Side-chain swaps in a minibinder against a Streptomyces NTF2 family protein

The target is a nuclear transport factor 2 (NTF2) family protein from Streptomyces.

Target sequence: MKPLEVVAQLWERFAARDWTGVARLLAKDAVIDWPVSGERIVGRANFIAVNSDLAYSEERRVEVLRIVADGDLVVTEVEVPQEHVVYRAVSLWTVRDGEIVGAREYWTSPGQDPAPRWRAHFVEPLAAD

Starting binder sequence: PSKLEREQRAQQGDYLTEAEFQAFMYALDQMQNPKVTDRAELKANADTVDEKFDAVFKRQDERQ

Co-folded model of the target and the binder:
């Protein structure tokens, strides 16, 4: 599979909670960085363990807004709506030989960077889903 | 089976055997145990989950 197809399949399988299918797309020693929380996930098994716990919500959807590939690099923008908040990520995936060997993911939600009142009259609300 | 185990079966259909599914769910549950904080034990639990992945992949590839 081409890098773009690998990452597109990752998100489809992630949304379906197909954890063995997700694991098949990852190198065993894949490293995923989460710079916002300052965490590094070392290894495929840890990546699955963290994300399988997060997929507990019945209302969880993964919406892939954008996917762009340049050689081994694939960038995705996704939204994960929850009951009262939309989680968003920009993720930079590195794919080699049809497998994800690493990623850098910026997961955010509005509570992590609340909009300050001083600029309120210069902006409009972002659309809510 | 745990709520997570039932949800995994529902999402995965029949592509895992029941034995594979049960072994994977048990190994994953041990990884997710918040009382395990020892680094050697954490690694051993992760290695067990990877062994379950590799066994499933080997069976699937042999059927290809």
């Amino acid at each position: 599979m081409k890098p773009l197809e690998v990452v597109a399949q990752l998100w489809e399988r992630f949304a379906a909670r197909d954890w063995t299918g997700v694991a098949r797309l990852l190198a065993k020693d894949a490293v995923i960085d989460w710079p916002v929380s300052g965490e590094r996930i070392v290894g495929r098994a840890n990546f699955i363990a963290v994300n399988s716990d997060l997929a507990y919500s019945e209302e969880r959807r993964v919406e892939v807004l954008r996917i762009v590939a340049d050689g081994d690099l694939v960038v995705t923008e996704v939204e994960v709506p929850q009951e009262h908040v939309v989680y968003r990520a920009v993720s930079l995936w590195t794919v080699r030989d049809g497998e994800i060997v690493g990623a850098r993911e910026y997961w955010t939600s509005p509570g992590q960077d609340p909009a300050p009142r001083w600029r309120a009259h210069f902006v409009e609300p972002l659309a809510a889903d | 089976p745990s709520k997570l185990e039932r949800e995994q079966r529902a999402q995965q259909g029949d592509y895992l055997t029941e034995a594979e599914f049960q072994a994977f769910m048990y190994a994953l549950d041990q990884m997710q145990n918040p009382k395990v904080t020892d680094r050697a034990e954490l690694k051993a639990n992760a290695d067990t989950v990877d062994e379950k992945f590799d066994a499933v992949f080997k069976r699937q590839d042999e059927r290809q």

All structures and effects on binding described here are computed rather than measured.

Given E7S/F53G, the variant is expected to bind far more weakly than the starting design, which remains the template, the best design so far. Binder Glu7, in helix 1, has no stable target contact, whereas Phe53, in helix 3, lies against target Thr20, Ala23, Arg44 and Ile48. The variant cannot be placed reliably on the target. Losing the aromatic ring to glycine, which also destabilizes helices, is the likelier cause, although the swaps are not separated.

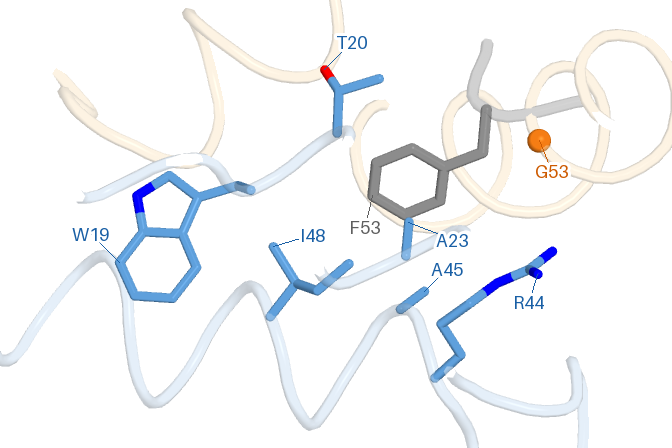
F53G, with the old side chain in gray, the new residue in orange, and target Trp19, Thr20, Ala23, Arg44, Ala45 and Ile48 in blue. In every panel, a dashed line is a polar contact in that particular model; the text follows the consensus of the predictions, so the two can differ.

When R39E is introduced into the template, predicted binding improves, and the swap is carried forward. Neither side chain at this helix 3 position engages the target steadily. Elsewhere, binder Leu28 gains packing against target Ile48, and binder Phe57 gains a backbone hydrogen bond to target Arg24. The charge reversal may act indirectly, but the contacts do not show how.

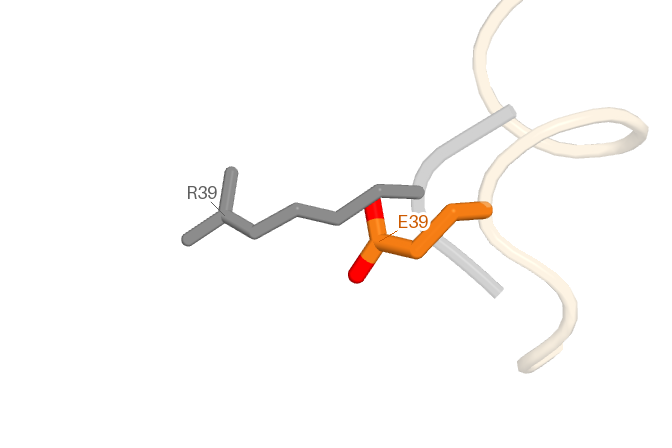
R39E, with no target residue near enough to draw.

With Q12M/A55L included, the binder is predicted to outbind the template by a wide margin, and this variant becomes the new template. Binder Met12 rests against target Thr20, where Gln12 made no lasting contact; position 55, in helix 3, stays out of the interface. The pose shifts, bringing Leu4 of binder helix 1 onto target Ser52, and binder Lys3 and Glu7 up to target Arg17. The contacts gained with R39E disappear, as does the packing of binder Phe53 against target Arg44. Methionine may help seat helix 1 through nonpolar contact, but neither swap can be credited alone.

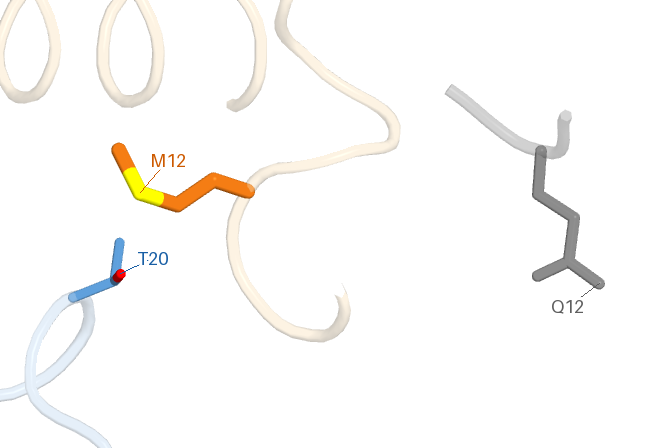
Q12M beside target Thr20, with the old binder overlaid on the new pose.

For the Q8S/D61W variant, the computed affinity holds steady, and the template is unchanged. In helix 1, Ser8 lacks the hydrogen bond from binder Gln8 to target Thr20. In helix 3, Trp61 gives up the salt bridge from binder Asp61 to target Arg24 and finds no stable replacement. Both polar contacts therefore appear dispensable.

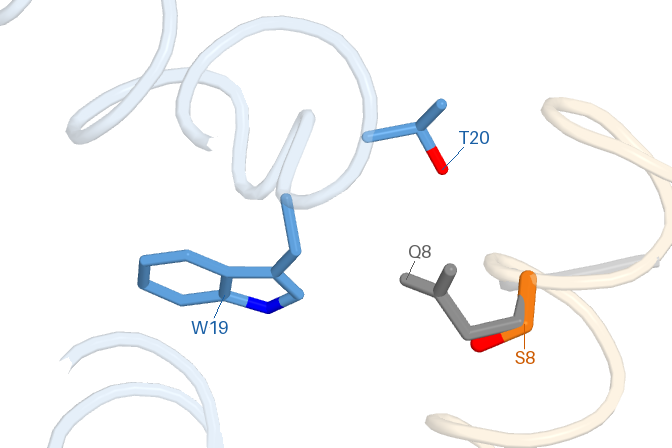
Q8S beside target Trp19 and Thr20.

Given Q32H, the variant is expected to equal the template in binding, and it is not adopted. Like glutamine, histidine at this helix 2 position hydrogen-bonds to target Ser52 and the Ala49 backbone while lying against Ala49 and Asp53. It adds packing against target Ser52, which binder Leu4 loses. The preserved hydrogen bonds probably explain why either side chain serves.

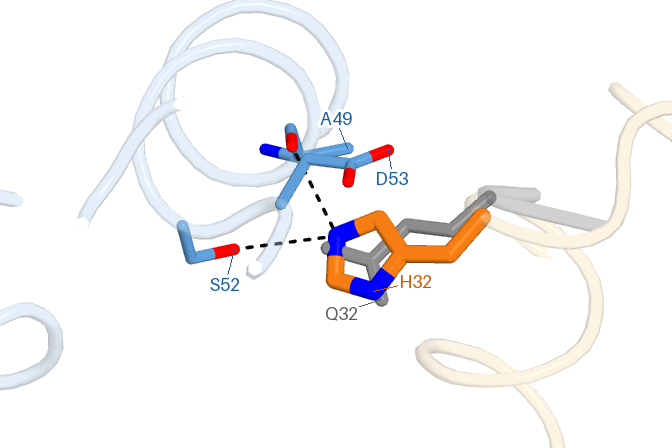
Q32H with target Ala49, Ser52 and Asp53.

When V49I/F57M is introduced into helix 3, modelled binding declines, so both swaps are dropped. Binder Ile49 meets target Ala45 as valine did. Binder Met57 still covers target Ala23 and Arg24 and adds a backbone hydrogen bond to the latter. Binder Phe53 and Val56 gain contact with target Trp19 and Thr20, respectively, but binder Leu4, Gln8 and Gln11 lose contacts with target Ser52, Thr20 and Asp18. Gains along helix 3 may thus come at the expense of helix 1.

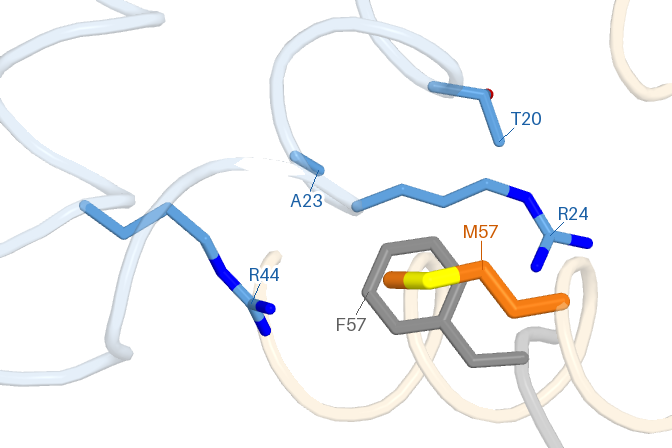
F57M with target Thr20, Ala23, Arg24 and Arg44.

With Q60N included, the binder is predicted to track the template closely, and the swap is not kept. Binder Gln60, late in helix 3, hydrogen-bonds to target Arg24, which the shorter asparagine only grazes. That bond seems to contribute little.

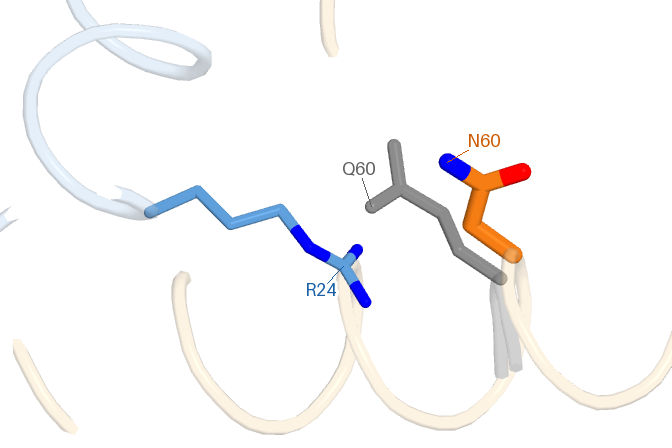
Q60N beside target Arg24.

For the Q11R variant, predicted affinity is about the same, and the template stands. Binder Gln11, in helix 1, hydrogen-bonds to the target backbone at Arg17, Trp19 and Thr20 and to the Thr20 side chain, while resting against Asp18 and Thr20. Arginine stays against target Asp18, forms a salt bridge with it and bonds to the backbone of target Ala16. The new charge pair plausibly offsets the lost hydrogen bonds.

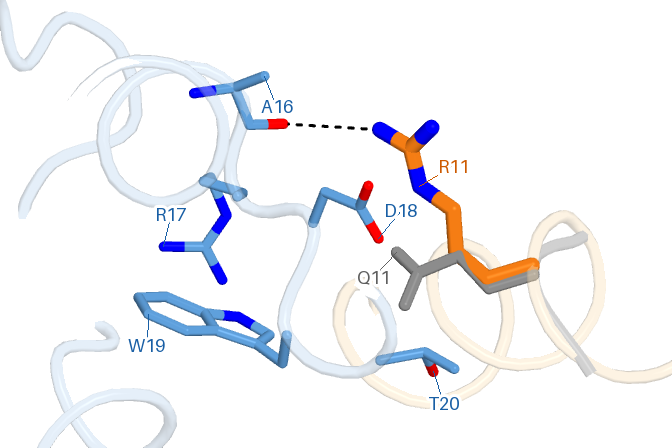
Q11R with target Ala16, Arg17, Asp18, Trp19 and Thr20.

Given E7M, the variant is expected to match the template, which is retained. Both glutamate and methionine at binder position 7 lie against target Arg17. This suggests that the contact does not depend on a negative charge.

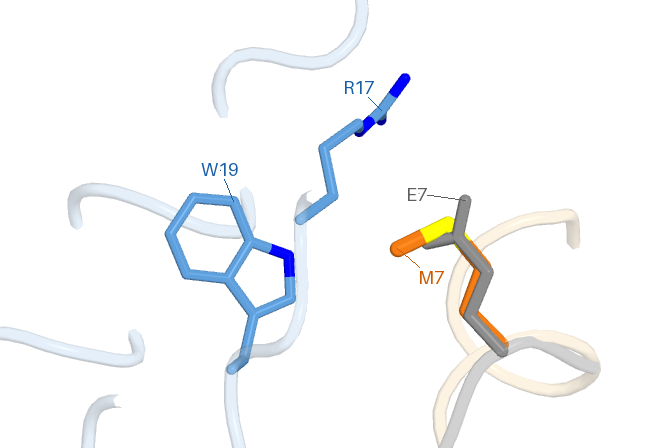
E7M beside target Arg17 and Trp19.

When K3I is introduced, computed binding holds steady, and the swap is set aside. Binder Lys3, near the start of helix 1, touches target Arg17 and puts like charges close together. Isoleucine removes both the possible repulsion and the packing, so the effects may cancel, or both may be small.

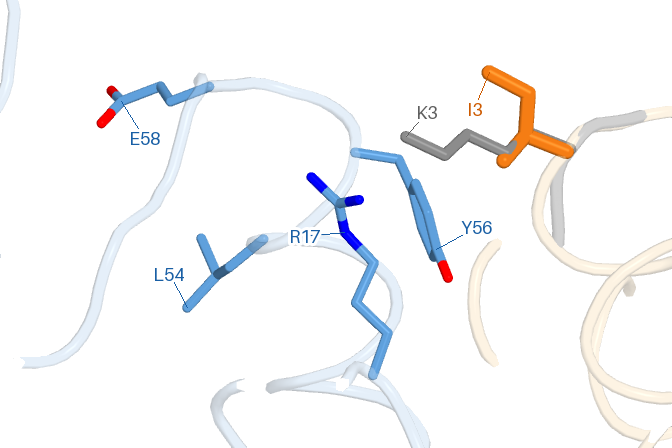
K3I with target Arg17, Leu54, Tyr56 and Glu58.

With F57L included, predicted binding stays close to that of the template, which keeps Phe57. Leucine retains packing against target Arg24 and adds a backbone hydrogen bond to it, but no longer covers target Ala23. Binder Gln8 and Phe53 gain contact with target Trp19, while binder Met12 leaves target Thr20. An aromatic ring appears unnecessary at position 57.

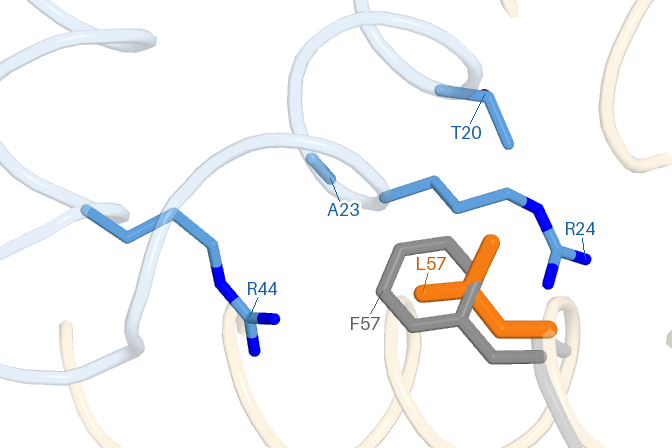
F57L with target Thr20, Ala23, Arg24 and Arg44.

For the Q8F/Q60M variant, the modelled affinity holds steady, and neither swap is carried forward. Binder Phe8 trades the hydrogen bond to target Thr20 for packing against target Trp19. Binder Met60 loses the bond to target Arg24 and only brushes that residue and Thr20. Binder Lys3 and Leu4 reach target Leu54, while binder Phe53 loses contact with target Thr20. The added nonpolar contact seems only to balance the losses.

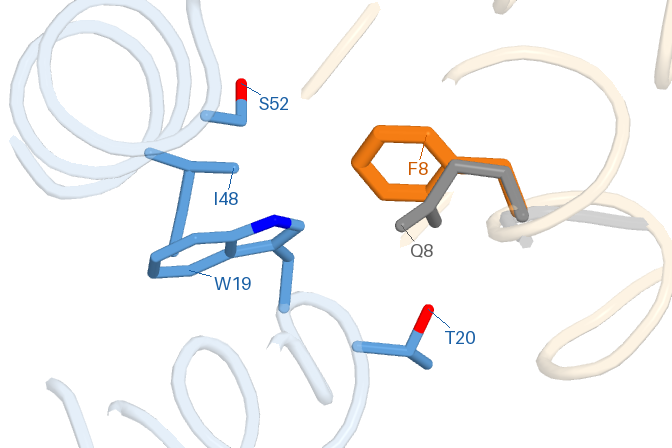
Q8F with target Trp19, Thr20, Ile48 and Ser52.

Given Q11E, the variant is expected to bind about as well as the template, and it is not adopted. Glutamate preserves the packing and the hydrogen bonds to target Trp19 and Thr20. Lacking an amide donor, it loses the bond to the backbone of target Arg17, and it places a negative charge near target Asp18. With neutral, positive and negative side chains all tolerated, charge appears to matter little at binder position 11.

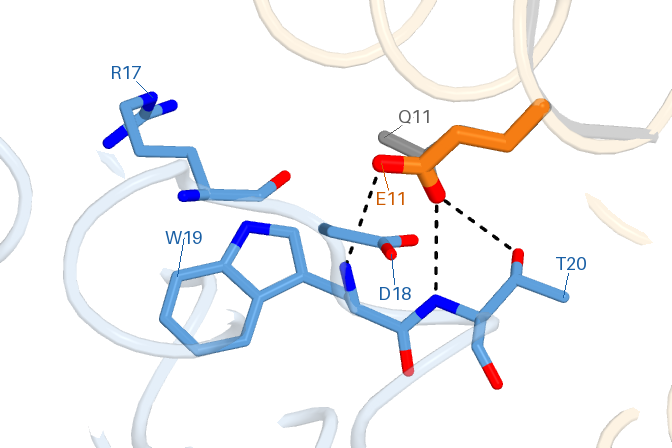
Q11E with target Arg17, Asp18, Trp19 and Thr20.

When Q8F/M31Q is introduced, predicted binding is essentially unchanged, and the template stays. Binder Phe8 again gives up the bond to target Thr20, here lying against target Trp19 and Ser52. In helix 2, binder Met31 spans target Ala45, Asn46 and Ala49; glutamine keeps the Ala49 contact and hydrogen-bonds to Asn46. Its similar length and new bond may compensate for the reduced packing.

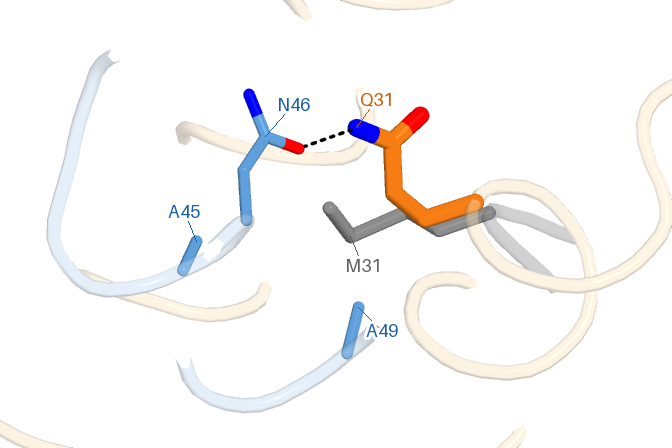
M31Q with target Ala45, Asn46 and Ala49.

With L28F/D50Q included, the binder is predicted to underperform the template, and the swaps are discarded. In helix 2, binder Phe28 keeps leucine's contact with target Ala49 and extends to Ile48. In helix 3, binder Gln50 touches target Lys28, Arg44 and Ala45 and hydrogen-bonds to Arg44 and the Lys28 backbone, but cannot reproduce aspartate's salt bridge to Arg44. Binder Phe57 gains a backbone bond to target Arg24, and binder Leu4 leaves target Ser52. The lost charge pair may outweigh the added contacts, though the bulkier Phe28 could also be responsible.

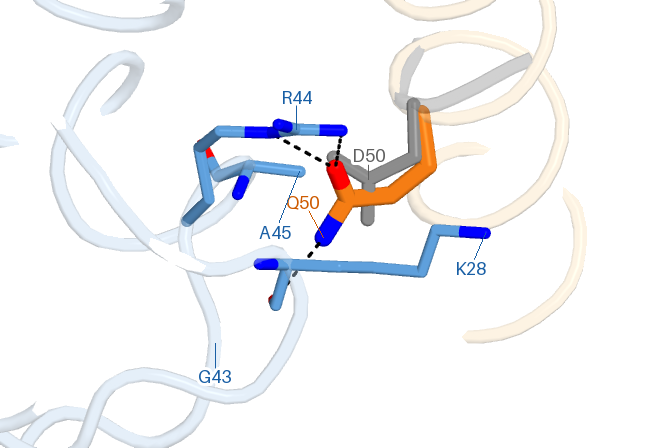
D50Q with target Lys28, Gly43, Arg44 and Ala45.

For the D47N variant, the computed affinity holds steady, and the template is retained. Neither residue at this helix 3 position has a persistent target contact, which fits the lack of effect from removing its charge.

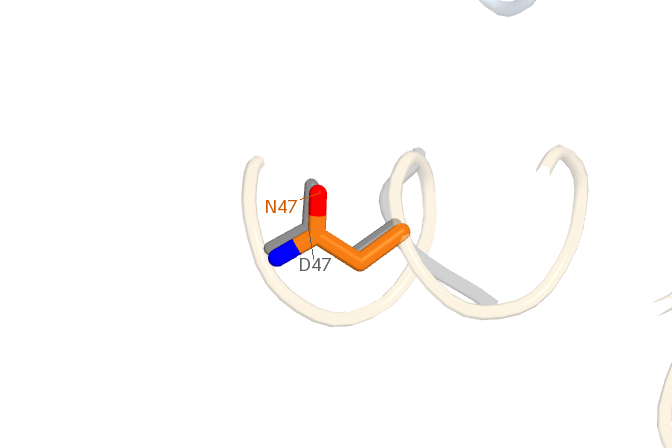
D47N, with no target residue within drawing range.

Given M31I/V56Y, the variant is expected to fall short of the template, and it is dropped. Branched Ile31 of the binder keeps contact with target Ala49 but loses Ala45 and Asn46. Binder Tyr56 settles against target Thr20, which valine only skims, and binder Phe57 gains a backbone bond to target Arg24. Meanwhile, binder Gln8 loses its bond to target Thr20, and binder Gln11 loses its packing against target Asp18 and its bond to the Trp19 backbone. Tyrosine may crowd helix 1, isoleucine may cover too little surface, or both.

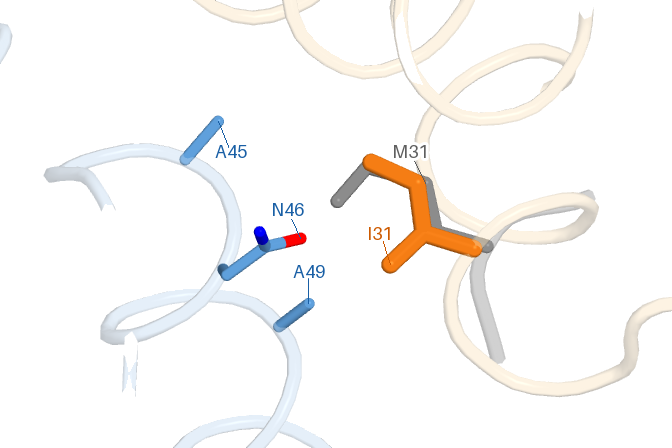
M31I with target Ala45, Asn46 and Ala49.

When D50Y is introduced, predicted binding declines sharply, and the template keeps Asp50. This binder aspartate lies against target Lys28 and holds target Arg44 through a salt bridge and a backbone hydrogen bond. With tyrosine, no dependable bound arrangement emerges. A bulky, neutral ring probably suits this basic patch poorly, in line with the decline in the variant containing D50Q.

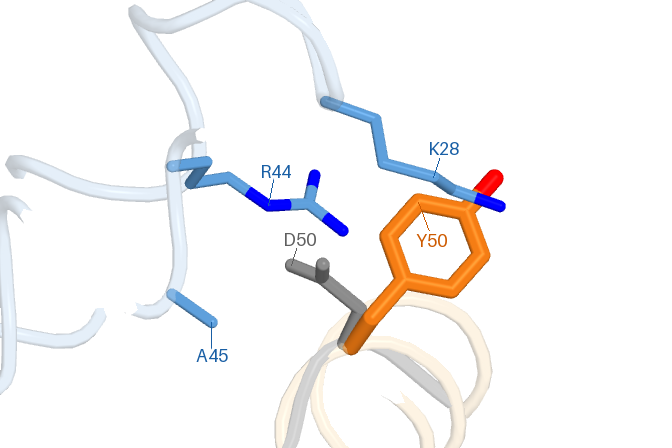
D50Y with target Lys28, Arg44 and Ala45, with the variant overlaid on the earlier design's pose.

The best design overall carries Q12M/R39E/A55L. It is predicted to bind far better than the starting design, with a confidently modelled interface.

Final binder sequence: PSKLEREQRAQMGDYLTEAEFQAFMYALDQMQNPKVTDEAELKANADTVDEKFDLVFKRQDERQ

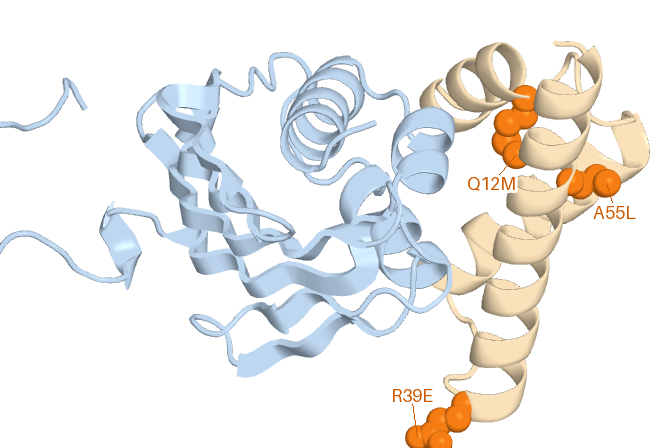
The whole final complex, with the target in pale blue, the binder in pale orange and the side chains that differ from the start as orange spheres.

The predictions favor a binder anchored by helix 3, with a large hydrophobic side chain at position 53 over target Thr20, Ala23 and Ile48, and a compact acid at position 50 facing target Lys28 and Arg44. The evidence is most direct for position 50, since Phe53 is replaced only alongside another swap. Binder Asp54 forms salt bridges with the same basic pair but is never varied. At binder position 57, phenylalanine or leucine serves against target Arg24. On helix 2, the predictions are consistent with a long, unbranched side chain at position 31 near target Asn46 and Ala49, and a hydrogen-bonding one at position 32 near target Ser52.

The predictions also favor keeping helix 1 against the target stretch from Arg17 to Thr20, as in the design with binder Met12 and Leu55 together, and keeping binder Glu39 despite its lack of direct contact. Binder positions 3, 7, 8, 11, 47, 60 and 61 accept the swaps tried without a predicted gain. The changes to avoid are stripping the side chain from binder position 53, replacing the acid at position 50 with a neutral or bulky residue, and adding packing on helices 2 and 3 that costs helix 1 its contacts.